# Tuning an antibody Fv against a ubiquitin-like domain

The target is a eukaryotic ubiquitin-like domain-containing protein: MFPIFVKTLTGETLTIDVCADYDVEYIKEVIEEKLGIFVEQQRLIWAGREIFYGTICSQNIAKESTLHVIFRFRGGD

The starting Fv, with its heavy chain (HC) and light chain (LC) each numbered sequentially: VH: EVQLVQSGGDLVQPGGSLRLSCAVSGFTFDSSLDTWVRQAPGRGLEWVSLIGSDGSTNYADSVKGRFTISRDNSKNTLYLQMNSLRVEDTAVYYCARLDVDYRTGDYRAYWGQGTLVTVSS VL: DIQMTQSPSALSASVGDRVTITCQASQDVFSLLNWYQQKPGKAPKLLIYDADILHTGVPSRFSGGGSGTDFTFTISSLQPEDIATYYCHQIWDSSWTFGQGTKVELK

The two are predicted to dock like this:
């Protein structure tokens, strides 16, 4: 296991421990546990692009990499 | 109701210093980022600086090394220390806060009323 | 820094007209693009956030669209109180750049 970092729009940083063979969906599941934001509202950005699938390894996410998460909330009235 | 009340604008000479304040009142959400934006007379909006919820800071190139953003959480007040002021720093300065409520997904921006800084001999 | 280019820089329209303003980013900003309205002597007012989400209390005649680098802002039926300058603003990277603004005037 090794740490990676996920940074929010407002500057909050989460540390998430991962293995290379974990699905990137695991990152969204940890974010939901920590922040209460549903997985389907999360958009992960890595290396300048949104990622949707694959493993930590297949996405070339190394130890202490920093990802970004954007939240897409449905507004309305 | 969240309100941002600004103070500290003044007329100063080139090379002078000034500290702007922005007092935040009312309820805020789980995570916030604070920023300063300026507008020279007859010109558009120009971003100046920000401070993230983690305390990280960033600055526009035009002010880097001369301006310092800071926040006093005990007073819920945002500051902009402006040193080595130049005529081109003349503008109305706005503070703003970006809030996120993780429970509801609310995403809001709040702006102060603006304060004039004039740099002139 | 990410450059934000608005078009047009100014326009004139009549009450009831459909008004469209575009904003182009020099790099991908995903959906992190806001639209502001500013009237003379007033602070900017947030109208649209996250490219297409209407801020609370904003009339439904305002709308936004686009993602990545190309964004639009629309007033479906211009009202006299909509005379203002409109700005796009990216909040993806720490440079937080604004477009140069679009002044909307009544014909």
């Amino acid at each position: 296991m090794f740490p990676i970092f996920v940074k929010t729009l407002t500057g909050e940083t989460l540390t998430i421990d991962v293995c290379a063979d974990y699905d990137v969906e695991y990152i969204k599941e940890v974010i939901e546990e920590k922040l209460g934001i549903f997985v389907e509202q999360q958009r992960l950005i890595w290396a300048g692009r949104e990622i949707f699938y694959g493993t930590i390894c297949s996405q070339n996410i190394a130890k202490e990499s920093t990802l970004h998460v954007i939240f897409r909330f449905r507004g309305g009235d | 109701e969240v309100q941002l009340v600004q103070s500290g604008g003044d007329l100063v000479q080139p090379g002078g210093s000034l500290r702007l304040s922005c007092a935040v009142s009312g309820f805020t959400f789980d995570s916030s980022l604070d920023t300063w934006v300026r507008q020279a007379p007859g010109r558009g909006l120009e971003w100046v600086s920000l401070i993230g919820s983690d305390g990280s800071t960033n600055y526009a190139d035009s002010v880097k090394g001369r301006f310092t953003i800071s926040r006093d959480n005990s007073k819920n007040t945002l500051y902009l220390q402006m040193n080595s002021l130049r005529v081109e720093d003349t503008a109305v300065y706005y503070c703003a806060r970006l809030d996120v409520d993780y429970r509801t997904g609310d995403y809001r921006a709040y702006w102060g009323q603006g304060t004039l800084v004039t740099v002139s001999s | 820094d990410i450059q934000m280019t608005q078009s047009p820089s100014a326009l004139s329209a009549s009450v009831g007209d459909r008004v469209t303003i575009t904003c182009q980013a020099s790099q991908d900003v995903f959906s992190l693009l806001n639209w502001y309205q500013q009237k003379p002597g007033k602070a900017p007012k947030l109208l649209i956030y996250d490219a297409d989400i209407l801020h609370t209390g904003v009339p439904s005649r305002f709308s936004g669209g686009g993602s990545g680098t190309d964004f639009t802002f629309t007033i479906s039926s211009l009202q006299p109180e909509d005379i203002a300058t409109y700005y796009c603003h990216q909040i993806w990277d720490s440079s937080w750049t604004f477009g140069q603004g679009t002044k909307v005037e009544l014909k």

All structures and binding effects described here are predicted by computation, and none has been measured.

Mutant 1. HC Ser32Pro in CDR-H1 comes together with LC Ile53Leu in CDR-L2. The serine only grazes target Thr10, and the isoleucine has no consistent contact. The mutant ranks worse than the starting design, which remains the reference. No reliable binding pose emerges. Proline restricts the backbone and could disturb CDR-H1, but the two substitutions cannot be judged separately.

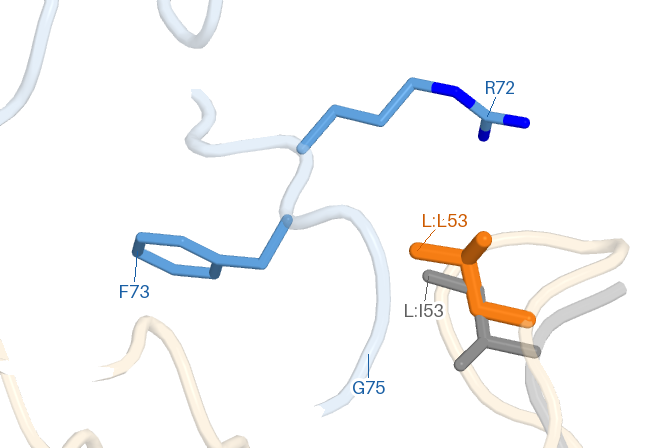
LC Ile53Leu near target Arg72, Phe73 and Gly75, with the old side chain in gray, the new one in orange and target residues in blue. Throughout, dashed lines are the polar contacts of just the one model drawn; the description keeps to bonds found in a majority of the models.

Mutant 2. HC Gly105Glu in CDR-H3 is paired with LC Phe30Gln in CDR-L1. The glycine brushes target Phe73, while the phenylalanine lies against target Ile45, Gly48, Arg49 and Ile70. This pair ranks far worse and is dropped. The complex cannot be modelled with confidence. Both substitutions put polar groups beside hydrophobic surface, so either could be costly.

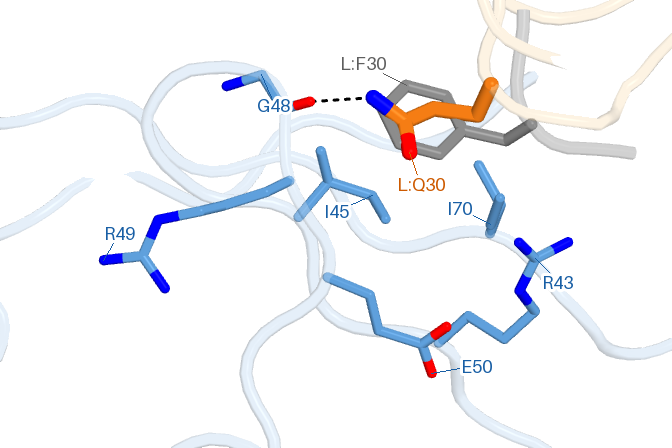
LC Phe30Gln with target Arg43, Ile45, Gly48, Arg49, Glu50 and Ile70.

Mutant 3. The substitutions are HC Ser56Arg in CDR-H2, where the serine just reaches target Lys7, and LC Leu32Tyr in CDR-L1, where the leucine rests on target Leu9 and Ile70. The ranking is worse, so the reference stands. With no dependable pose, the cause is open: arginine may be repelled by the lysine, or tyrosine may fit poorly in the leucine's place.

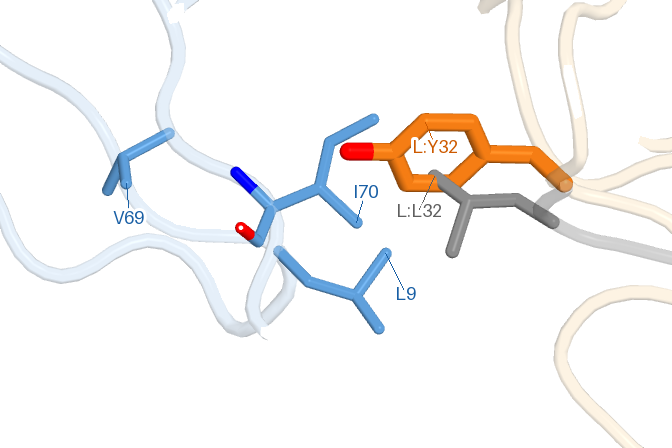
LC Leu32Tyr, laid onto the reference pose, with target Leu9, Val69 and Ile70.

Mutant 4. HC Leu33Ile changes a CDR-H1 residue that sits against target Thr10, and HC Gly105His replaces the glycine near target Phe73. The mutant ranks about level with the reference and is not kept. Isoleucine preserves the Thr10 contact, histidine settles against Phe73, and HC Ser31 gains a hydrogen bond to target Glu12. The added contacts bring no net benefit, although opposing effects could be cancelling.

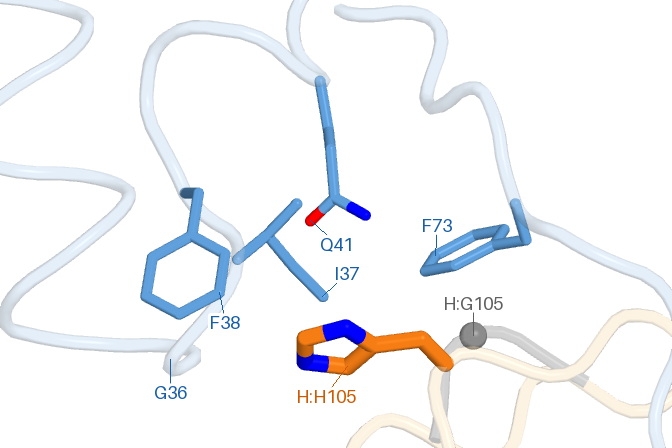
HC Gly105His with target Gly36, Ile37, Phe38, Gln41 and Phe73.

Mutant 5. HC Leu98Phe alters a CDR-H3 leucine in contact with target Leu9. It ranks far worse, and the starting design is still the reference. No convincing pose is found. Both side chains are hydrophobic, which suggests a problem of shape: a broad, rigid ring may not fit beside the target's Leu9 loop.

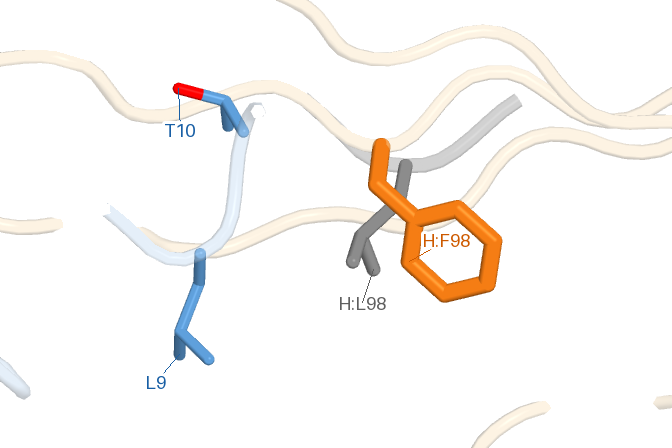
HC Leu98Phe with target Leu9 and Thr10.

Mutant 6. HC Tyr107Leu replaces another CDR-H3 residue that leans on target Leu9. The mutant ranks better and becomes the reference. The leucine meets Phe73 in the target's C-terminal tail, and LC Tyr49, Asp50 and Ile53 now close around the same ring, while LC Phe30 loses touch with target Arg49. The smaller side chain probably leaves room for Phe73 to nestle between the two chains.

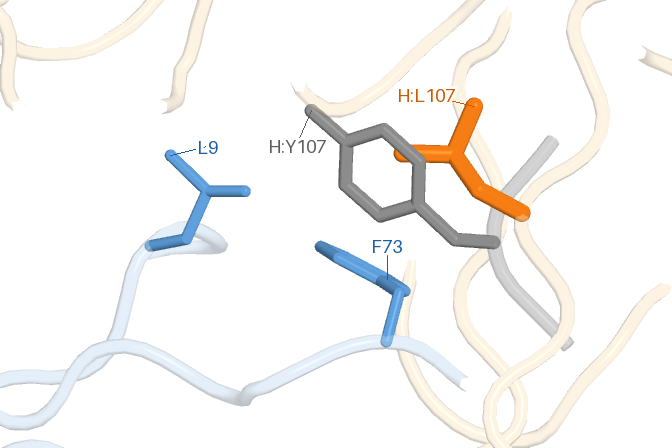
HC Tyr107Leu with target Leu9 and Phe73.

Mutant 7. HC Thr104Arg changes a CDR-H3 threonine that only skims target Arg74. This ranks better, and the arginine is carried forward. It makes just glancing contact with target Arg74 and Gly75, so its own contacts do not explain the gain. Elsewhere, HC Gly105 forms a backbone hydrogen bond with target Gly75, and HC Ser31 presses against target Thr10, though HC Tyr102 loses its hydrogen bond to that threonine. The benefit may come indirectly, from how the loop lines up with the tail.

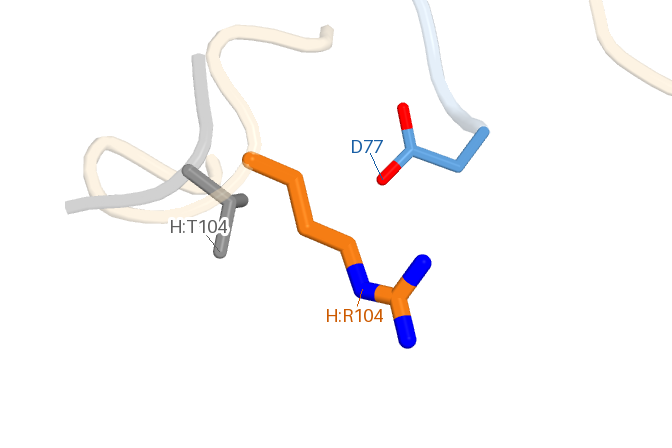
HC Thr104Arg with target Asp77.

Mutant 8. LC Leu32Phe is tried alone, at a CDR-L1 position that touches target Ile70 in the current reference. The result ranks far worse and is discarded. There is no trustworthy pose to inspect. Phenylalanine lacks the hydroxyl of the tyrosine in mutant 3, so the likely difficulty at this position is the size or shape of the ring itself.

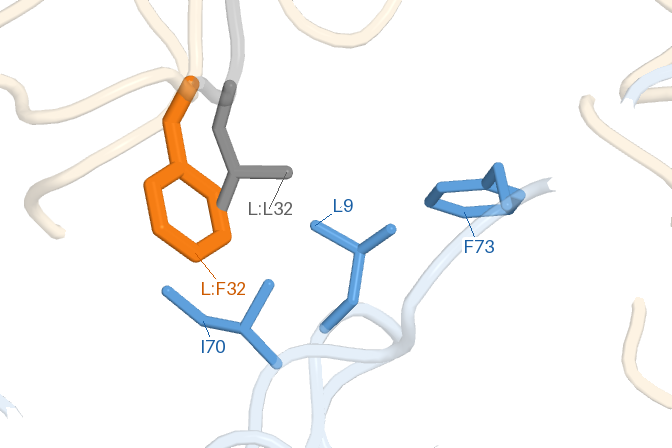
LC Leu32Phe, laid onto the reference pose, with target Leu9, Ile70 and Phe73.

Mutant 9. HC Gly105Met is combined with LC Ser95Pro in CDR-L3. The glycine's backbone hydrogen-bonds to target Arg74 and Gly75, and the serine makes no lasting contact. Together they rank better, and both enter the reference. Methionine keeps the backbone bonds and reaches across target Ile37, Phe71 and Arg74, while HC Tyr102 gains a hydrogen bond to target Glu12. A flexible, nonpolar side chain plausibly suits this surface more than the glutamate or histidine tried earlier. The proline does not engage the target, but it could help by stiffening its loop, so the credit stays with the pair.

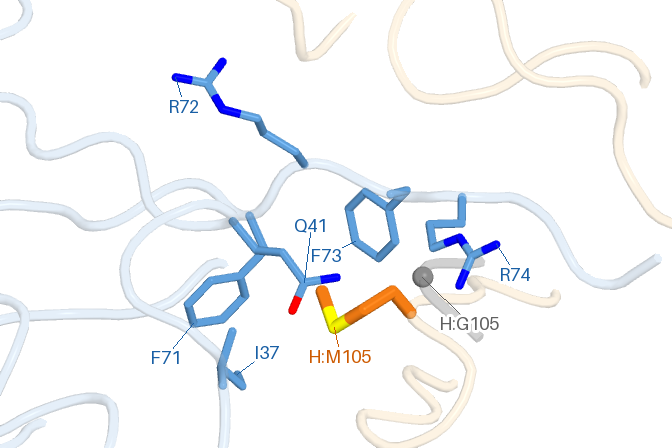
HC Gly105Met with target Ile37, Gln41, Phe71, Arg72, Phe73 and Arg74.

Mutant 10. LC Trp92Val swaps out a CDR-L3 tryptophan that covers Ile45, His68 and Ile70 on the target's sheet. It ranks far worse than the reference, so tryptophan stays. Valine makes no stable contact, apparently being too short to reach the patch. The losses extend to the other chain, where HC Met105 and Asp106 let go of target Gly75 and HC Ser31 no longer packs against target Thr10. The large ring may help position the whole Fv.

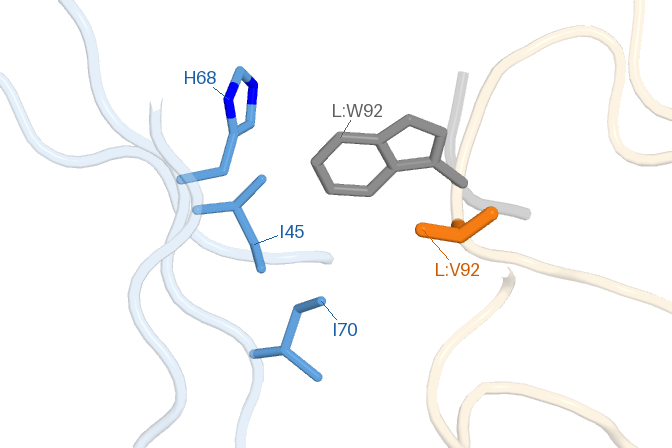
LC Trp92Val with target Ile45, His68 and Ile70.

Mutant 11. HC Ser53Lys in CDR-H2 is accompanied by LC Leu32Tyr. The serine hydrogen-bonds to the backbone of target Thr10 through both its main chain and its hydroxyl, and the leucine touches target Ile70. The combination ranks worse and is set aside. Lysine keeps the main-chain bond and trades the hydroxyl's bond for a salt bridge to target Glu12. Tyrosine contacts target Leu9 and Ile70, and HC Tyr102 picks up target Leu35. These contacts look favorable and do not account for the drop. Mutant 8 makes the ring at LC 32 a suspect, but the lysine is not tested alone.

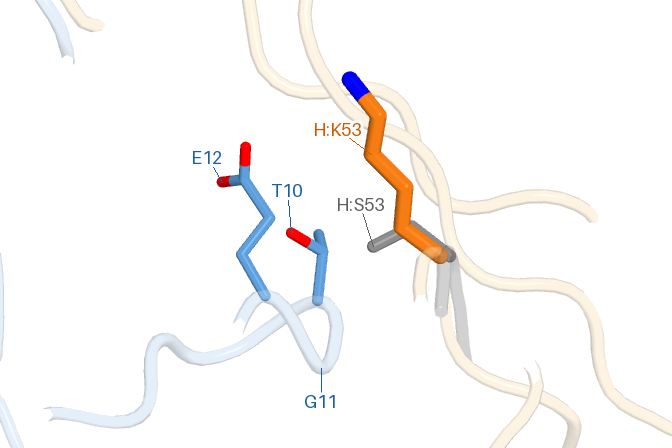
HC Ser53Lys with target Thr10, Gly11 and Glu12.

Mutant 12. HC Ser31Lys in CDR-H1 arrives with HC Gly52Lys in CDR-H2. The serine touches and hydrogen-bonds to target Thr10, which the glycine barely reaches. This mutant ranks better and takes over as the reference. HC Lys31 lies along target Thr10 and Glu12 and forms a salt bridge with the glutamate, while HC Lys52 covers target Thr10 and Gly11. HC Leu33 gains target Leu9, HC Val100 gains Thr10, and HC Tyr102 moves its hydrogen bond from Glu12 to Thr10. In exchange, the HC Ser53 hydroxyl loses its bond and LC Ile91 leaves Leu9. Lysine offers a nonpolar stem and a charged tip, which probably suits a turn with an acidic residue beside it, though neither substitution is isolated.

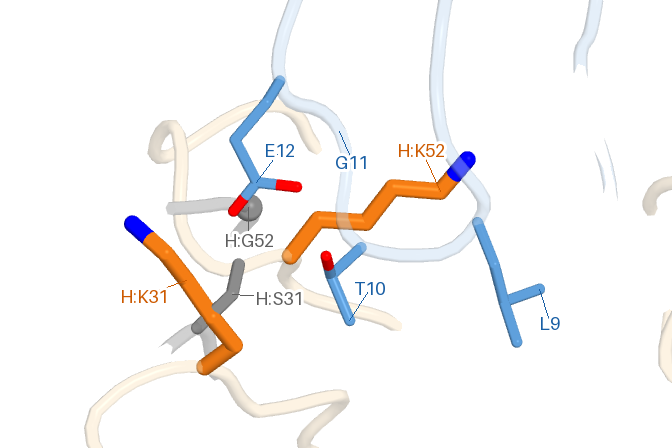
HC Ser31Lys and HC Gly52Lys with target Leu9, Thr10, Gly11 and Glu12.

Mutant 13. LC Leu32Val shortens the CDR-L1 side chain next to target Ile70. It ranks worse, and leucine is retained. Valine touches target Leu9 as well as Ile70, but hydrogen bonds to the tail's backbone disappear: HC Met105 to Gly75, HC Asp106 to Gly76, and LC Asp50 to Phe73. Since both larger and smaller replacements rank worse, leucine may provide the spacing that lets the rest of the interface settle.

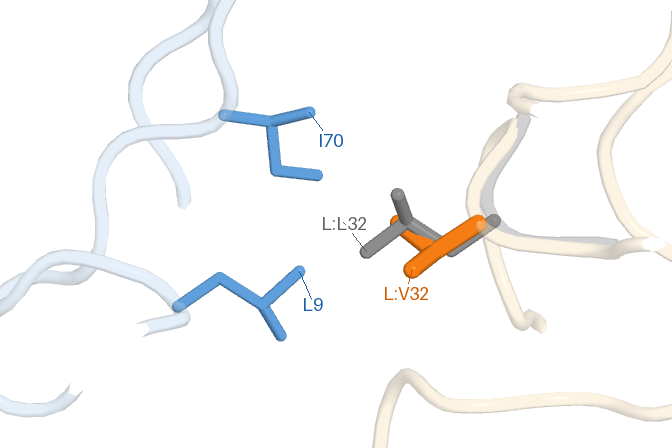
LC Leu32Val with target Leu9 and Ile70.

Mutant 14. HC Leu33Phe and LC Phe30Trp each enlarge a hydrophobic CDR1 residue. The leucine contacts target Leu9 and Thr10, and the phenylalanine contacts target Ile45, Arg49 and Ile70. The pair ranks worse, leaving the reference unchanged. All of these contacts survive, and the tryptophan adds target Gly48, so lost contact is not the explanation. Crowding at either site is possible.

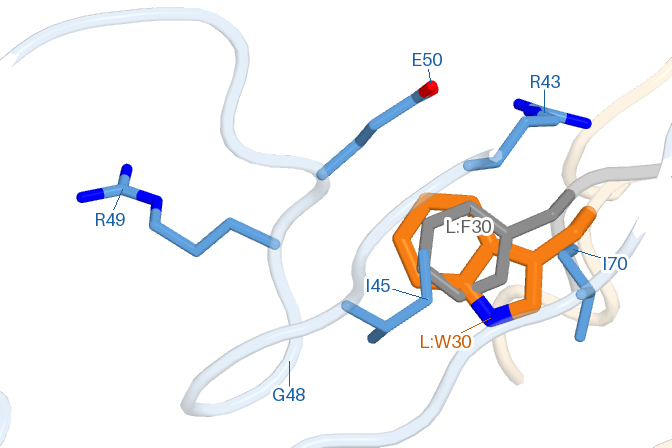
LC Phe30Trp with target Arg43, Ile45, Gly48, Arg49, Glu50 and Ile70.

Mutant 15. LC Ile53Val trims a CDR-L2 residue that now rests on target Phe73 and Arg74. The ranking is essentially unchanged, and the reference keeps isoleucine. Valine holds on to Phe73 but not Arg74, and HC Met105 loses its backbone bond to target Gly75. That bond also vanishes in mutants 10 and 13, so losing it is apparently not enough by itself to lower the ranking.

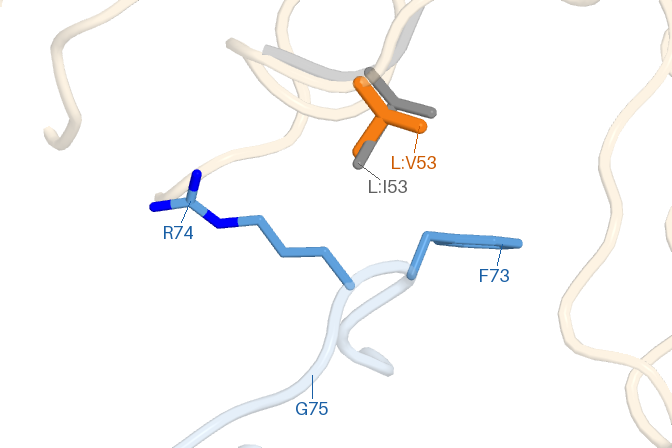
LC Ile53Val with target Phe73, Arg74 and Gly75.

The best design overall is mutant 12, which ranks far better than the start and has a confidently predicted interface. It carries HC Ser31Lys, Gly52Lys, Thr104Arg, Gly105Met and Tyr107Leu, along with LC Ser95Pro.

Its sequences are: VH: EVQLVQSGGDLVQPGGSLRLSCAVSGFTFDKSLDTWVRQAPGRGLEWVSLIKSDGSTNYADSVKGRFTISRDNSKNTLYLQMNSLRVEDTAVYYCARLDVDYRRMDLRAYWGQGTLVTVSS VL: DIQMTQSPSALSASVGDRVTITCQASQDVFSLLNWYQQKPGKAPKLLIYDADILHTGVPSRFSGGGSGTDFTFTISSLQPEDIATYYCHQIWDSPWTFGQGTKVELK

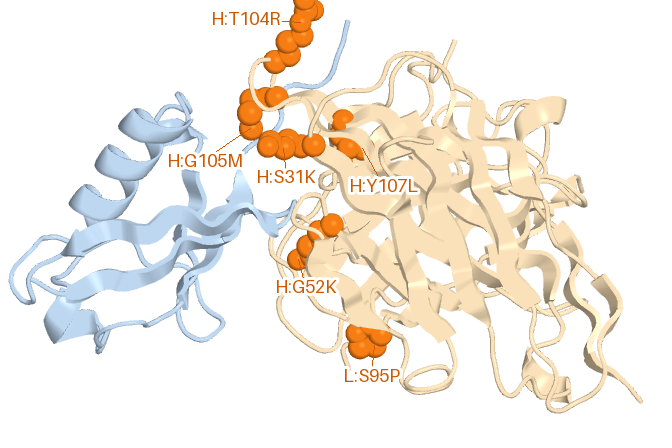
The final complex, with the target in pale blue, the binder in pale orange and side chains that differ from the start as orange spheres.

The predictions favor a binder that holds three parts of this target. On the sheet around target Ile45, His68 and Ile70, they favor tryptophan at LC 92 and leucine at LC 32, each supported by single substitutions. Phenylalanine at LC 30 completes the patch, though its alternatives are tested only in pairs.

Along the target's tail, they favor a hydrophobic cradle for Phe73, built from leucine at HC 107, tyrosine at LC 49 and isoleucine or valine at LC 53. CDR-H3 pairs with the tail's backbone, with arginine preferred over threonine at HC 104. Methionine at HC 105, introduced with proline at LC 95, adds nonpolar contact with target Phe71.

Around target Leu9 to Glu12, the predictions favor leucines at HC 33 and 98, a backbone hydrogen bond from HC 53 to Thr10, and the lysine pair at HC 31 and 52, with HC Lys31 meeting the charge of Glu12.

The clearest things to avoid are an aromatic ring at HC 98 or LC 32, and shrinking LC 32 or LC 92 to valine. Extra bulk and extra contacts do not reliably improve predicted binding, so each side chain is best matched to the space available.